User: The target is a bacterial polymerase nucleotidyl transferase domain-containing protein: MDRARTLKLLREHMPTLTDEYGVRSLALFGSMSRDEARDDSDIDILVSFDGPATSARYFGAQFYLEDLLGHAVDLVTDKALRPELKVYVEREALSV

The starting binder is a nanobody: QVQLVESGGALVQPGGSLRLSCAASGFTDNIYAGRWYRQAPGKEREWVAAIAVITGSPTYEDSVKGRFTISRDDARNTVYLQMNSLKPEDTAVYYCAAQTPEEDDDGTVTGIYFHWGQGTQVTVSS

In silico complex, binder last:
Amino acid sequence: MDRARTLKLLREHMPTLTDEYGVRSLALFGSMSRDEARDDSDIDILVSFDGPATSARYFGAQFYLEDLLGHAVDLVTDKALRPELKVYVEREALSV
Amino acid sequence: QVQLVESGGALVQPGGSLRLSCAASGFTDNIYAGRWYRQAPGKEREWVAAIAVITGSPTYEDSVKGRFTISRDDARNTVYLQMNSLKPEDTAVYYCAAQTPEEDDDGTVTGIYFHWGQGTQVTVSS
Repeated sequence: MDRARTLKLLREHMPTLTDEYGVRSLALFGSMSRDEARDDSDIDILVSFDGPATSARYFGAQFYLEDLLGHAVDLVTDKALRPELKVYVEREALSV
Repeated sequence: QVQLVESGGALVQPGGSLRLSCAASGFTDNIYAGRWYRQAPGKEREWVAAIAVITGSPTYEDSVKGRFTISRDDARNTVYLQMNSLKPEDTAVYYCAAQTPEEDDDGTVTGIYFHWGQGTQVTVSS
């Protein structure tokens, strides 16, 4: 699955992610954002929630995205980003 | 002591079936997901399947959909991988993993801990 199709699917499914899991925003980063993903690559997604990232919200969103995309999803919150890595992630991230 | 122990790896012929087991013990935190990974010789470890503990919902990597089934037995704290229609390219060491949340003081998930088993060898060869 390439970058363009991944973004399209994510954008189409944002209402469900918002309604079911409280997702406020998603962004692609990593190899998928650079359109360099291999078939077996994990998909790196930056997430923010409209409230606390509870386990139910986090794992619910992660599994929904994995089912939608057919690949493992590495779901990262803003709090989980180390400050020294934020520059690299924000430089390459593609907003959904 | 946290432990994940895989079993069930074997040598099988193409088209055959195997059932892998992953028994978990010693966890004090909630396990939110059980997962299977595999690593073929000379390749990086890759995700195969996952099951959400709370909902029982499975997810699969595209190449195994329709052939592999992940499931769990809460009473035994065990996750299974049923592998059907096995192919030579399924040959790998299969690793079980458990996801537990890393949380801050407020109970907000800030990351994931992965706990890994030692692996069980599956060989598909005529």

Where does it sit?

Reply: Against a largely helical surface, where target Y58, F59 and F63 offer aromatic rings and target E66, D67 and K79 offer charges. Every structure and outcome here is a model's prediction, plausible but unconfirmed by measurement. Numbering runs sequentially along each chain, with no antibody scheme.

User: Binder T108 rests on target A53, and binder I112 on target Y58 and F59. Is the T108V/I112L mutant a stronger binder than the starting sequence?

Reply: No, it is predicted to be equivalent. Both CDR3 positions keep their partners, probably because side-chain size hardly changes. The start remains the parent sequence, which only an improved mutant replaces.

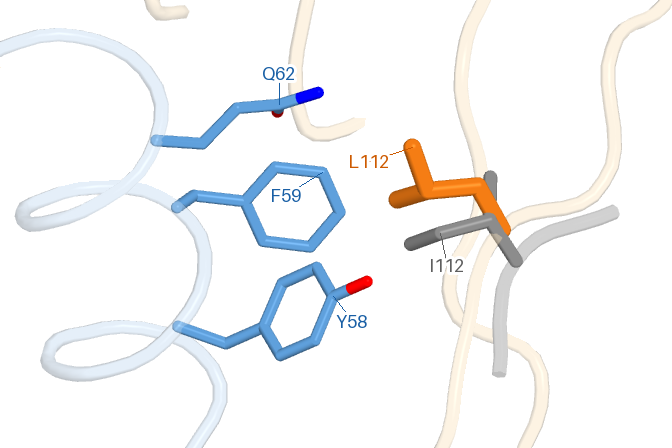
I112L beside target Y58, F59 and Q62, with the old side chain gray, the new orange and target residues blue. These views use one predicted model apiece and draw its polar contacts as dashes; the description keeps to bonds found in a majority of the models.

User: Binder Y32 touches target S55 and F59, and binder A50 touches target F63. How does Y32D/A50W look for binding?

Reply: Poor; predicted binding deteriorates sharply, and no reliable pose emerges. Tryptophan may crowd target F63, or aspartate may suit an aromatic neighbor badly.

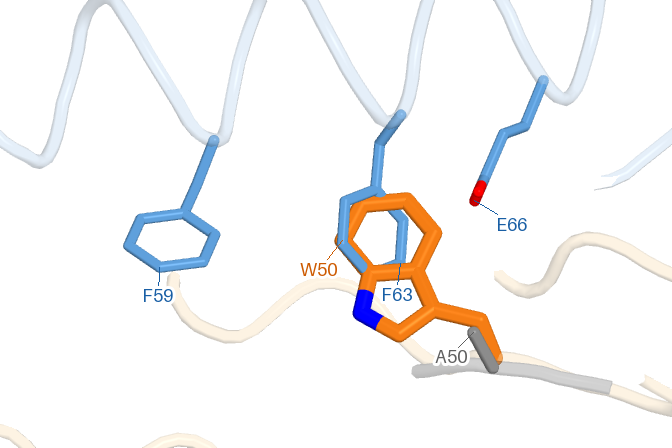
A50W laid onto the parent's pose, with target F59, F63 and E66.

User: Binder R35 and D104 form salt bridges with target E66 and K79, respectively. Compared with the parent sequence, does R35H/D104E improve binding?

Reply: No, modelled binding declines steeply, leaving the placement uncertain. Histidine, shorter and mostly uncharged, could lose the first bridge, while the longer glutamate could disturb the second.

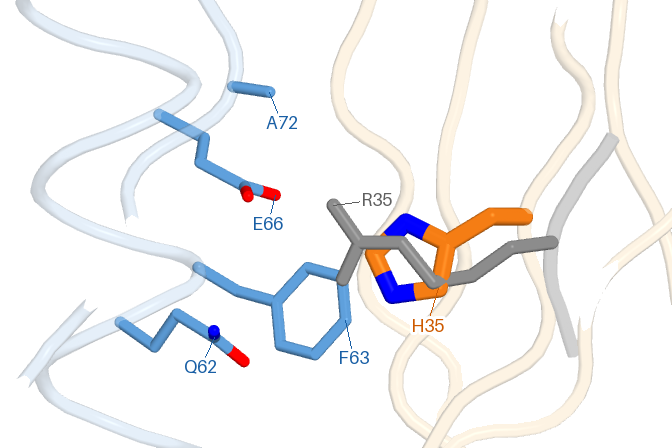
R35H near target Q62, F63, E66 and A72.

User: Binder S57, in CDR2, grazes target F63, and binder G111, in CDR3, has no lasting contact. Weaker or stronger: the binder with S57R/G111D?

Reply: Stronger, by prediction, so this becomes the parent sequence. Binder R57 hydrogen-bonds to target Y21, lies against target Y64 and forms a salt bridge with target D67. Binder D111 finds no steady partner, so arginine's reach and charge are the likelier explanation, though the mutations are not separated.

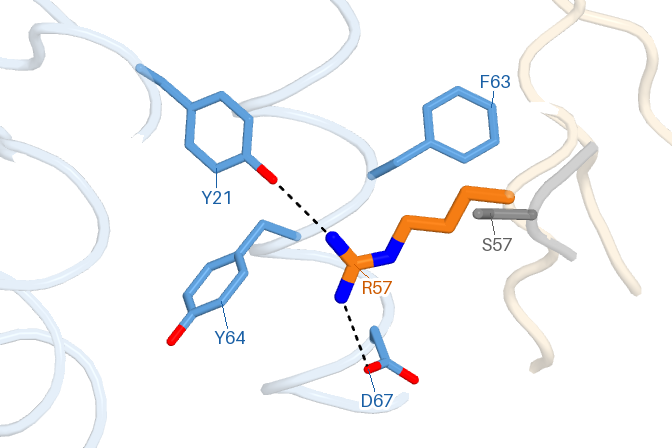
S57R among target Y21, F63, Y64 and D67.

User: Binder A52 meets target F63, and binder I112 meets target Y58 and F59. Is A52I/I112F stronger than the new parent sequence?

Reply: No, equivalent in the model. Binder I52 adds target F59, while binder F112 keeps only target Y58, and binder R57 trades its salt bridge for other contacts. Gains and losses may cancel.

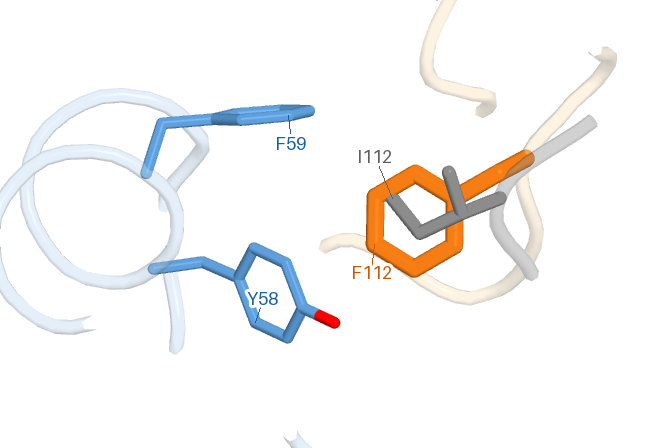
I112F beside target Y58 and F59.

User: Binder I51, in CDR2, only brushes target F63. How does I51M look?

Reply: Unremarkable, with predicted binding unchanged. Methionine makes equally little contact, suggesting that this side chain contributes little to the interface.

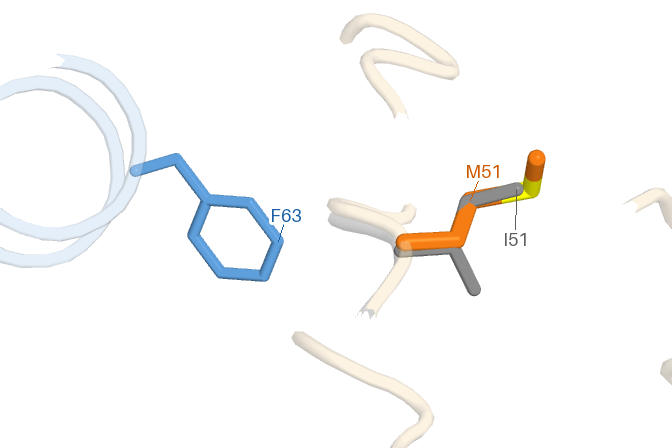
I51M near target F63.

User: Binder P101, in CDR3, lies against target S55 and F59. Does P101A improve on the parent sequence?

Reply: No, computed binding is on a par. Alanine just skims target F59, and binder E103 loses a hydrogen bond to the target S55 backbone. Those contacts appear dispensable.

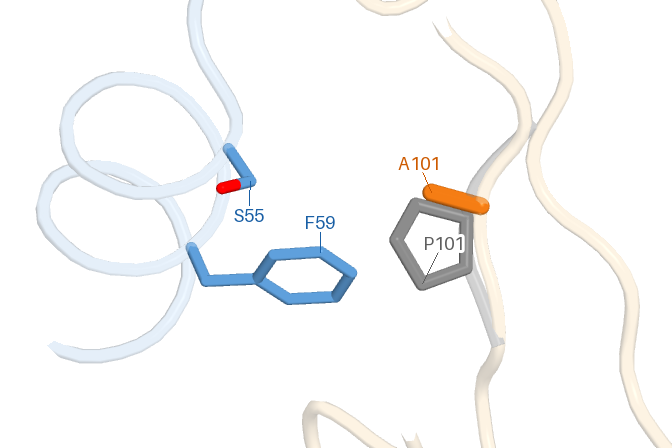
P101A beside target S55 and F59.

User: Binder R35 hydrogen-bonds to target Q62 and pairs with target E66, while binder D104 pairs with target K79. Weaker or stronger: R35K/D104E?

Reply: Much weaker in the prediction, with no dependable pose. Both charges survive, so side-chain length and shape probably matter. Since D104E also accompanies R35H, either position could be responsible.

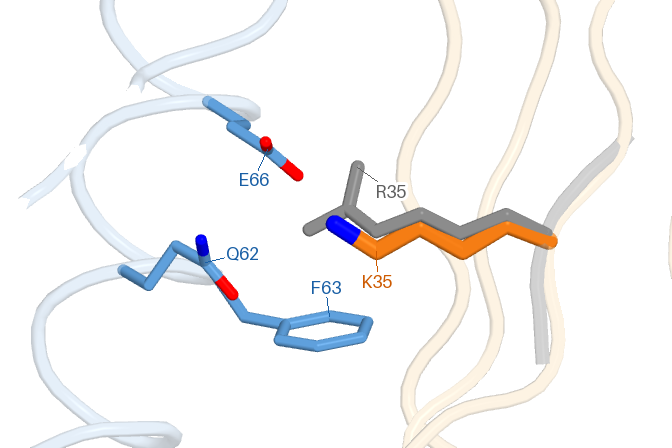
R35K near target Q62, F63 and E66.

User: Binder R57 engages target Y21, Y64 and D67. Binder V109 touches target S55 and bonds backbone to backbone with target A53. Is R57L/V109G stronger than the parent sequence?

Reply: No, it is predicted to be far weaker, and the model cannot place it confidently. Leucine lacks arginine's polar tip, and glycine may loosen CDR3 while removing packing.

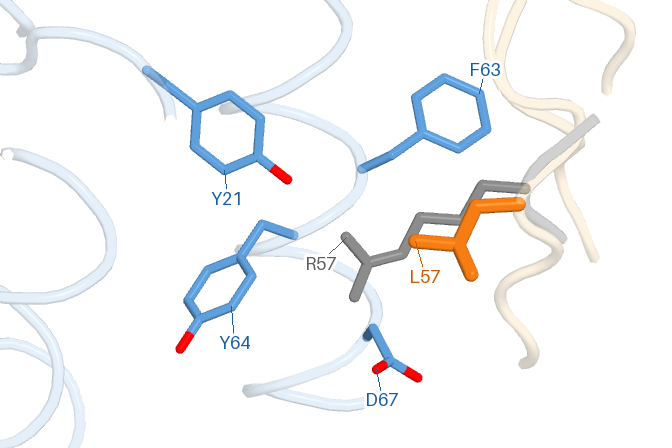
R57L laid onto the parent's pose, with target Y21, F63, Y64 and D67.

User: Binder Y32 contacts target S55 and F59, and binder T59 contacts target F63, E66 and D67. How does Y32I/T59N look?

Reply: Poor; computed binding deteriorates greatly, without a convincing pose. Losing either tyrosine's ring or threonine's compact branch could spoil the fit against the target's aromatic residues.

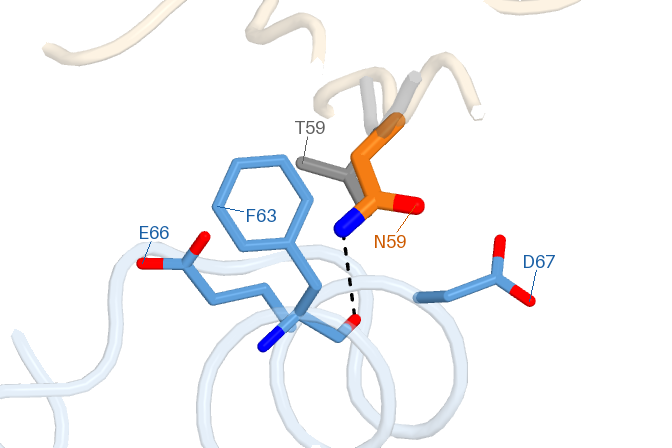
T59N near target F63, E66 and D67.

User: Binder I31, in CDR1, has no consistent target contact. Compared with the parent sequence, does I31N improve binding?

Reply: Yes, predicted binding improves, and I31N is carried forward. Asparagine hydrogen-bonds to target S55, plausibly putting an idle position to work. Elsewhere, binder R57 and T59 gain hydrogen bonds to the backbones of target G60 and D67, respectively, while binder Y32 loses its packing.

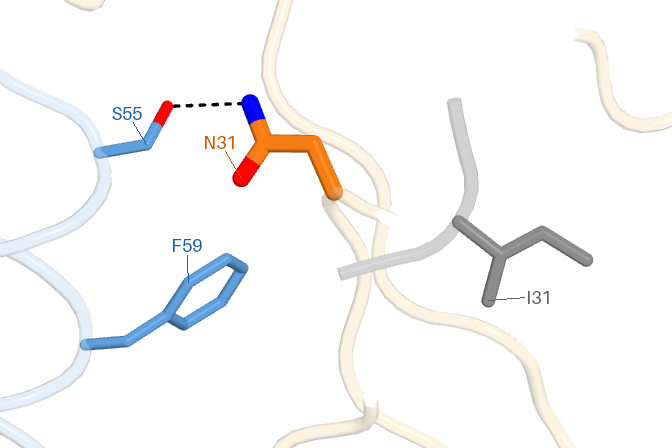
I31N with target S55 and F59, the old binder laid onto the new pose.

User: Binder R57 now bonds to target Y21 and G60 and touches target F63. Binder I112 touches target Y58. Weaker or stronger: R57W/I112L?

Reply: Weaker, the model predicts. Tryptophan lies against target Y21, F63 and Y64 without arginine's hydrogen bonds, and binder Q99 loses its contacts with target F59 and Q62. Leucine touches target Y58 and F59 and is tolerated in an earlier pair, so suspicion falls on R57W.

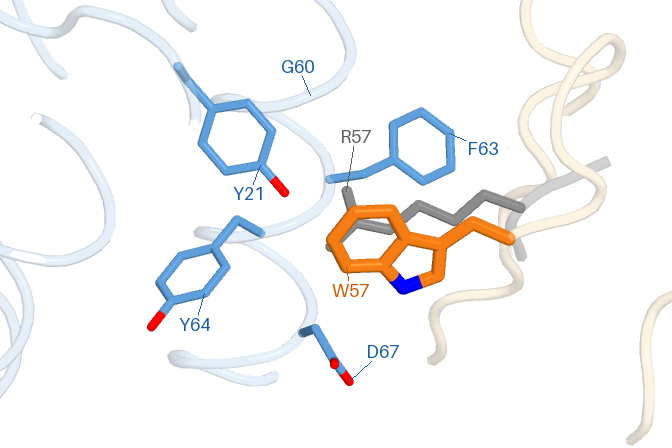
R57W among target Y21, G60, F63, Y64 and D67.

User: Binder T110 leans on target K79. Is the T110V mutant stronger than the parent sequence?

Reply: No, equivalent by prediction. The similarly shaped valine keeps that contact, so threonine's hydroxyl seems unnecessary.

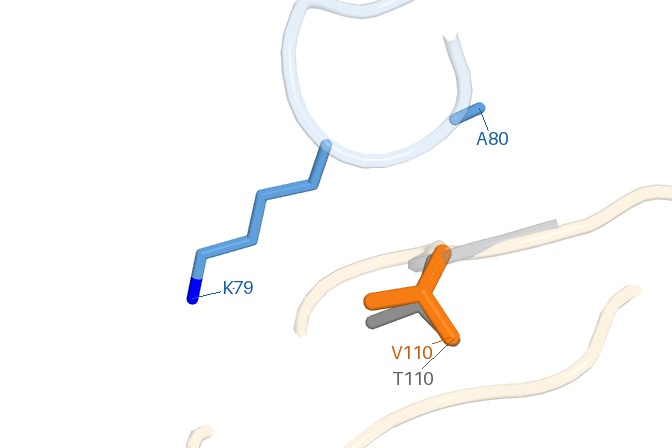
T110V beside target K79 and A80.

User: Binder R57 engages target Y21, G60 and F63, and binder P101 touches target F59. How does R57I/P101A look?

Reply: Poor; modelled binding deteriorates. Isoleucine scarcely reaches target F63, while alanine still meets target F59. With P101A neutral in an earlier parent, arginine's lost contacts are the likely cause.

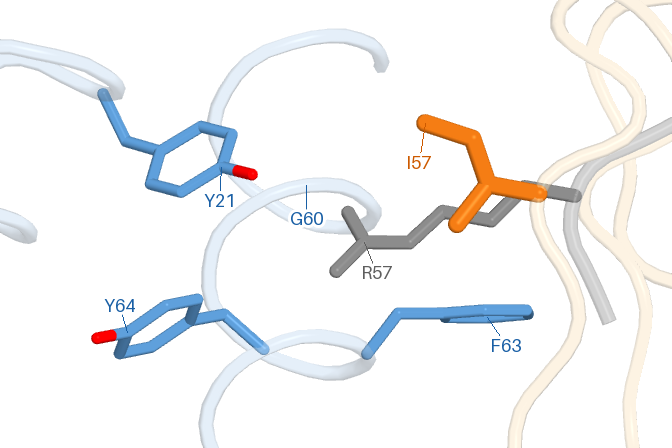
R57I near target Y21, G60, F63 and Y64.

User: Binder A50 sits against target F63, while binder Q99 touches target F59 and hydrogen-bonds to target Q62. Does A50K/Q99M improve on the parent sequence?

Reply: No, expected binding declines severely, with no trustworthy pose. Lysine may force bulk and charge into a tight, nonpolar spot, and methionine cannot reproduce glutamine's hydrogen bonding.

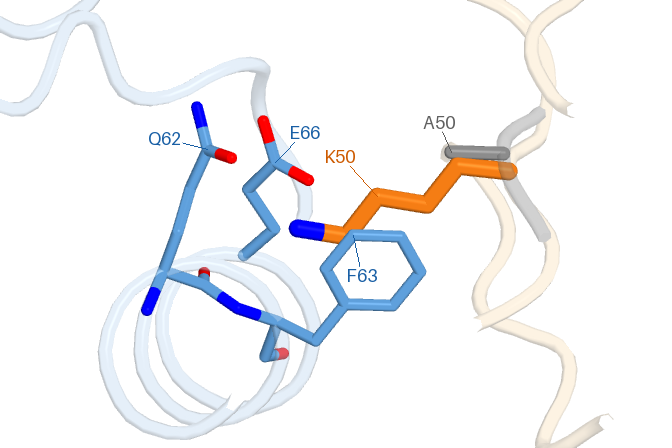
A50K laid onto the parent's pose, with target Q62, F63 and E66.

User: Binder A52 contacts target F63. Binder V109 contacts target S55 and Y58, besides its backbone bond to target A53. Weaker or stronger: A52S/V109I?

Reply: Weaker, as computed. Serine still meets target F63, and isoleucine trades target S55 for T54. Binder R57 and T59 lose their bonds to the target backbone, perhaps because a polar serine beside the ring unsettles CDR2, though this pair alone cannot establish that.

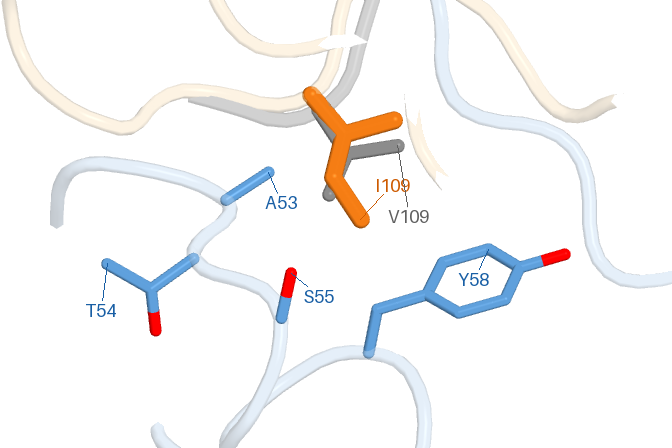
V109I beside target A53, T54, S55 and Y58.

User: Binder T108 rests on target A53, and binder D111 grazes target A80. Is T108E/D111G stronger than the parent sequence?

Reply: Yes, it is predicted to be stronger, and becomes the parent sequence. Glutamate lies along target P52, A53 and K79, forming a salt bridge with the lysine, and the binder V109 backbone gains a hydrogen bond to target T77. The restored glycine hardly touches the target. The new charge pair is a plausible cause, but glycine may also relax the loop.

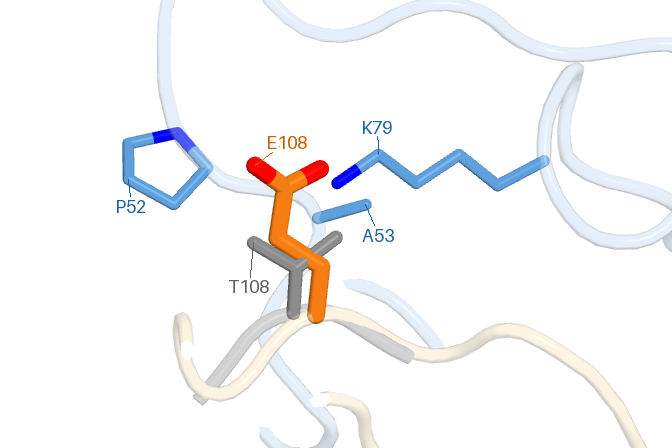
T108E beside target P52, A53 and K79.

User: Binder R57 bonds to target Y21 and G60 and lies across target F63 and Y64. How does R57V look?

Reply: Poor; predicted binding deteriorates. Valine retains only a glancing contact with target F63. This single mutation supports the inference that the position needs length and hydrogen-bond donors.

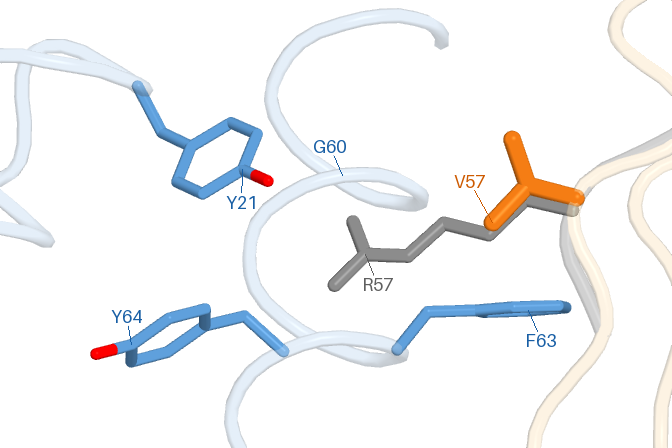
R57V near target Y21, G60, F63 and Y64.

User: Binder V109 touches target S55 and Y58, and its backbone bonds to target A53 and T77. Does V109I alone improve on the parent sequence?

Reply: No, modelled binding is on a par. Isoleucine adds contact with target T54, loses the bond to target T77 and keeps the rest. That points toward A52S as the liability in the earlier pair, although the parents differ.

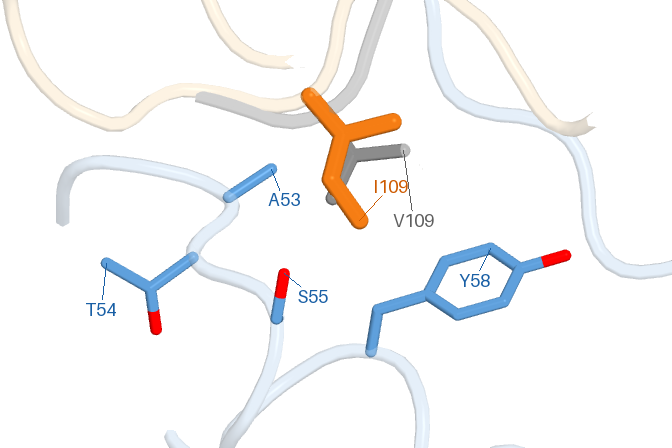
V109I with target A53, T54, S55 and Y58.

User: Which sequence comes out best overall?

Reply: The one carrying I31N, S57R and T108E, predicted to bind far better than the start: QVQLVESGGALVQPGGSLRLSCAASGFTDNNYAGRWYRQAPGKEREWVAAIAVITGRPTYEDSVKGRFTISRDDARNTVYLQMNSLKPEDTAVYYCAAQTPEEDDDGEVTGIYFHWGQGTQVTVSS

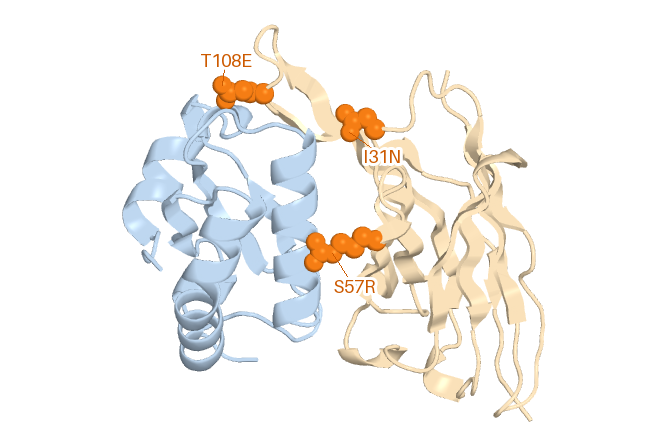
The whole final complex, target pale blue and binder pale orange, with side chains that differ from the start as orange spheres.

User: What does this target want from a binder?

Reply: The predictions favor compact, nonpolar packing on target F59 and F63, supplied by binder A33, A50 and A52, surrounded by well-placed polar groups. The clearest preferences are asparagine at binder 31, bonding to target S55, and arginine at binder 57, reaching target Y21 and G60.

Paired mutations suggest keeping binder R35 opposite target E66, binder D104 and E108 around target K79, and binder T59 and Q99 for their hydrogen bonds. Binder 109 accepts valine or isoleucine, with its backbone paired to target A53. The binder's framework adds W47 and D62 contacts, untested here, while binder 51, 101, 110 and 112 tolerate modest changes.

The predictions favor avoiding hydrophobic replacements at binder 57. Less certainly, since these changes come in pairs, they also argue against bulk at binder 50, serine at 52, glycine at 109, aspartate or isoleucine at 32, and reshaping the salt bridges at 35 and 104, even with charge preserved.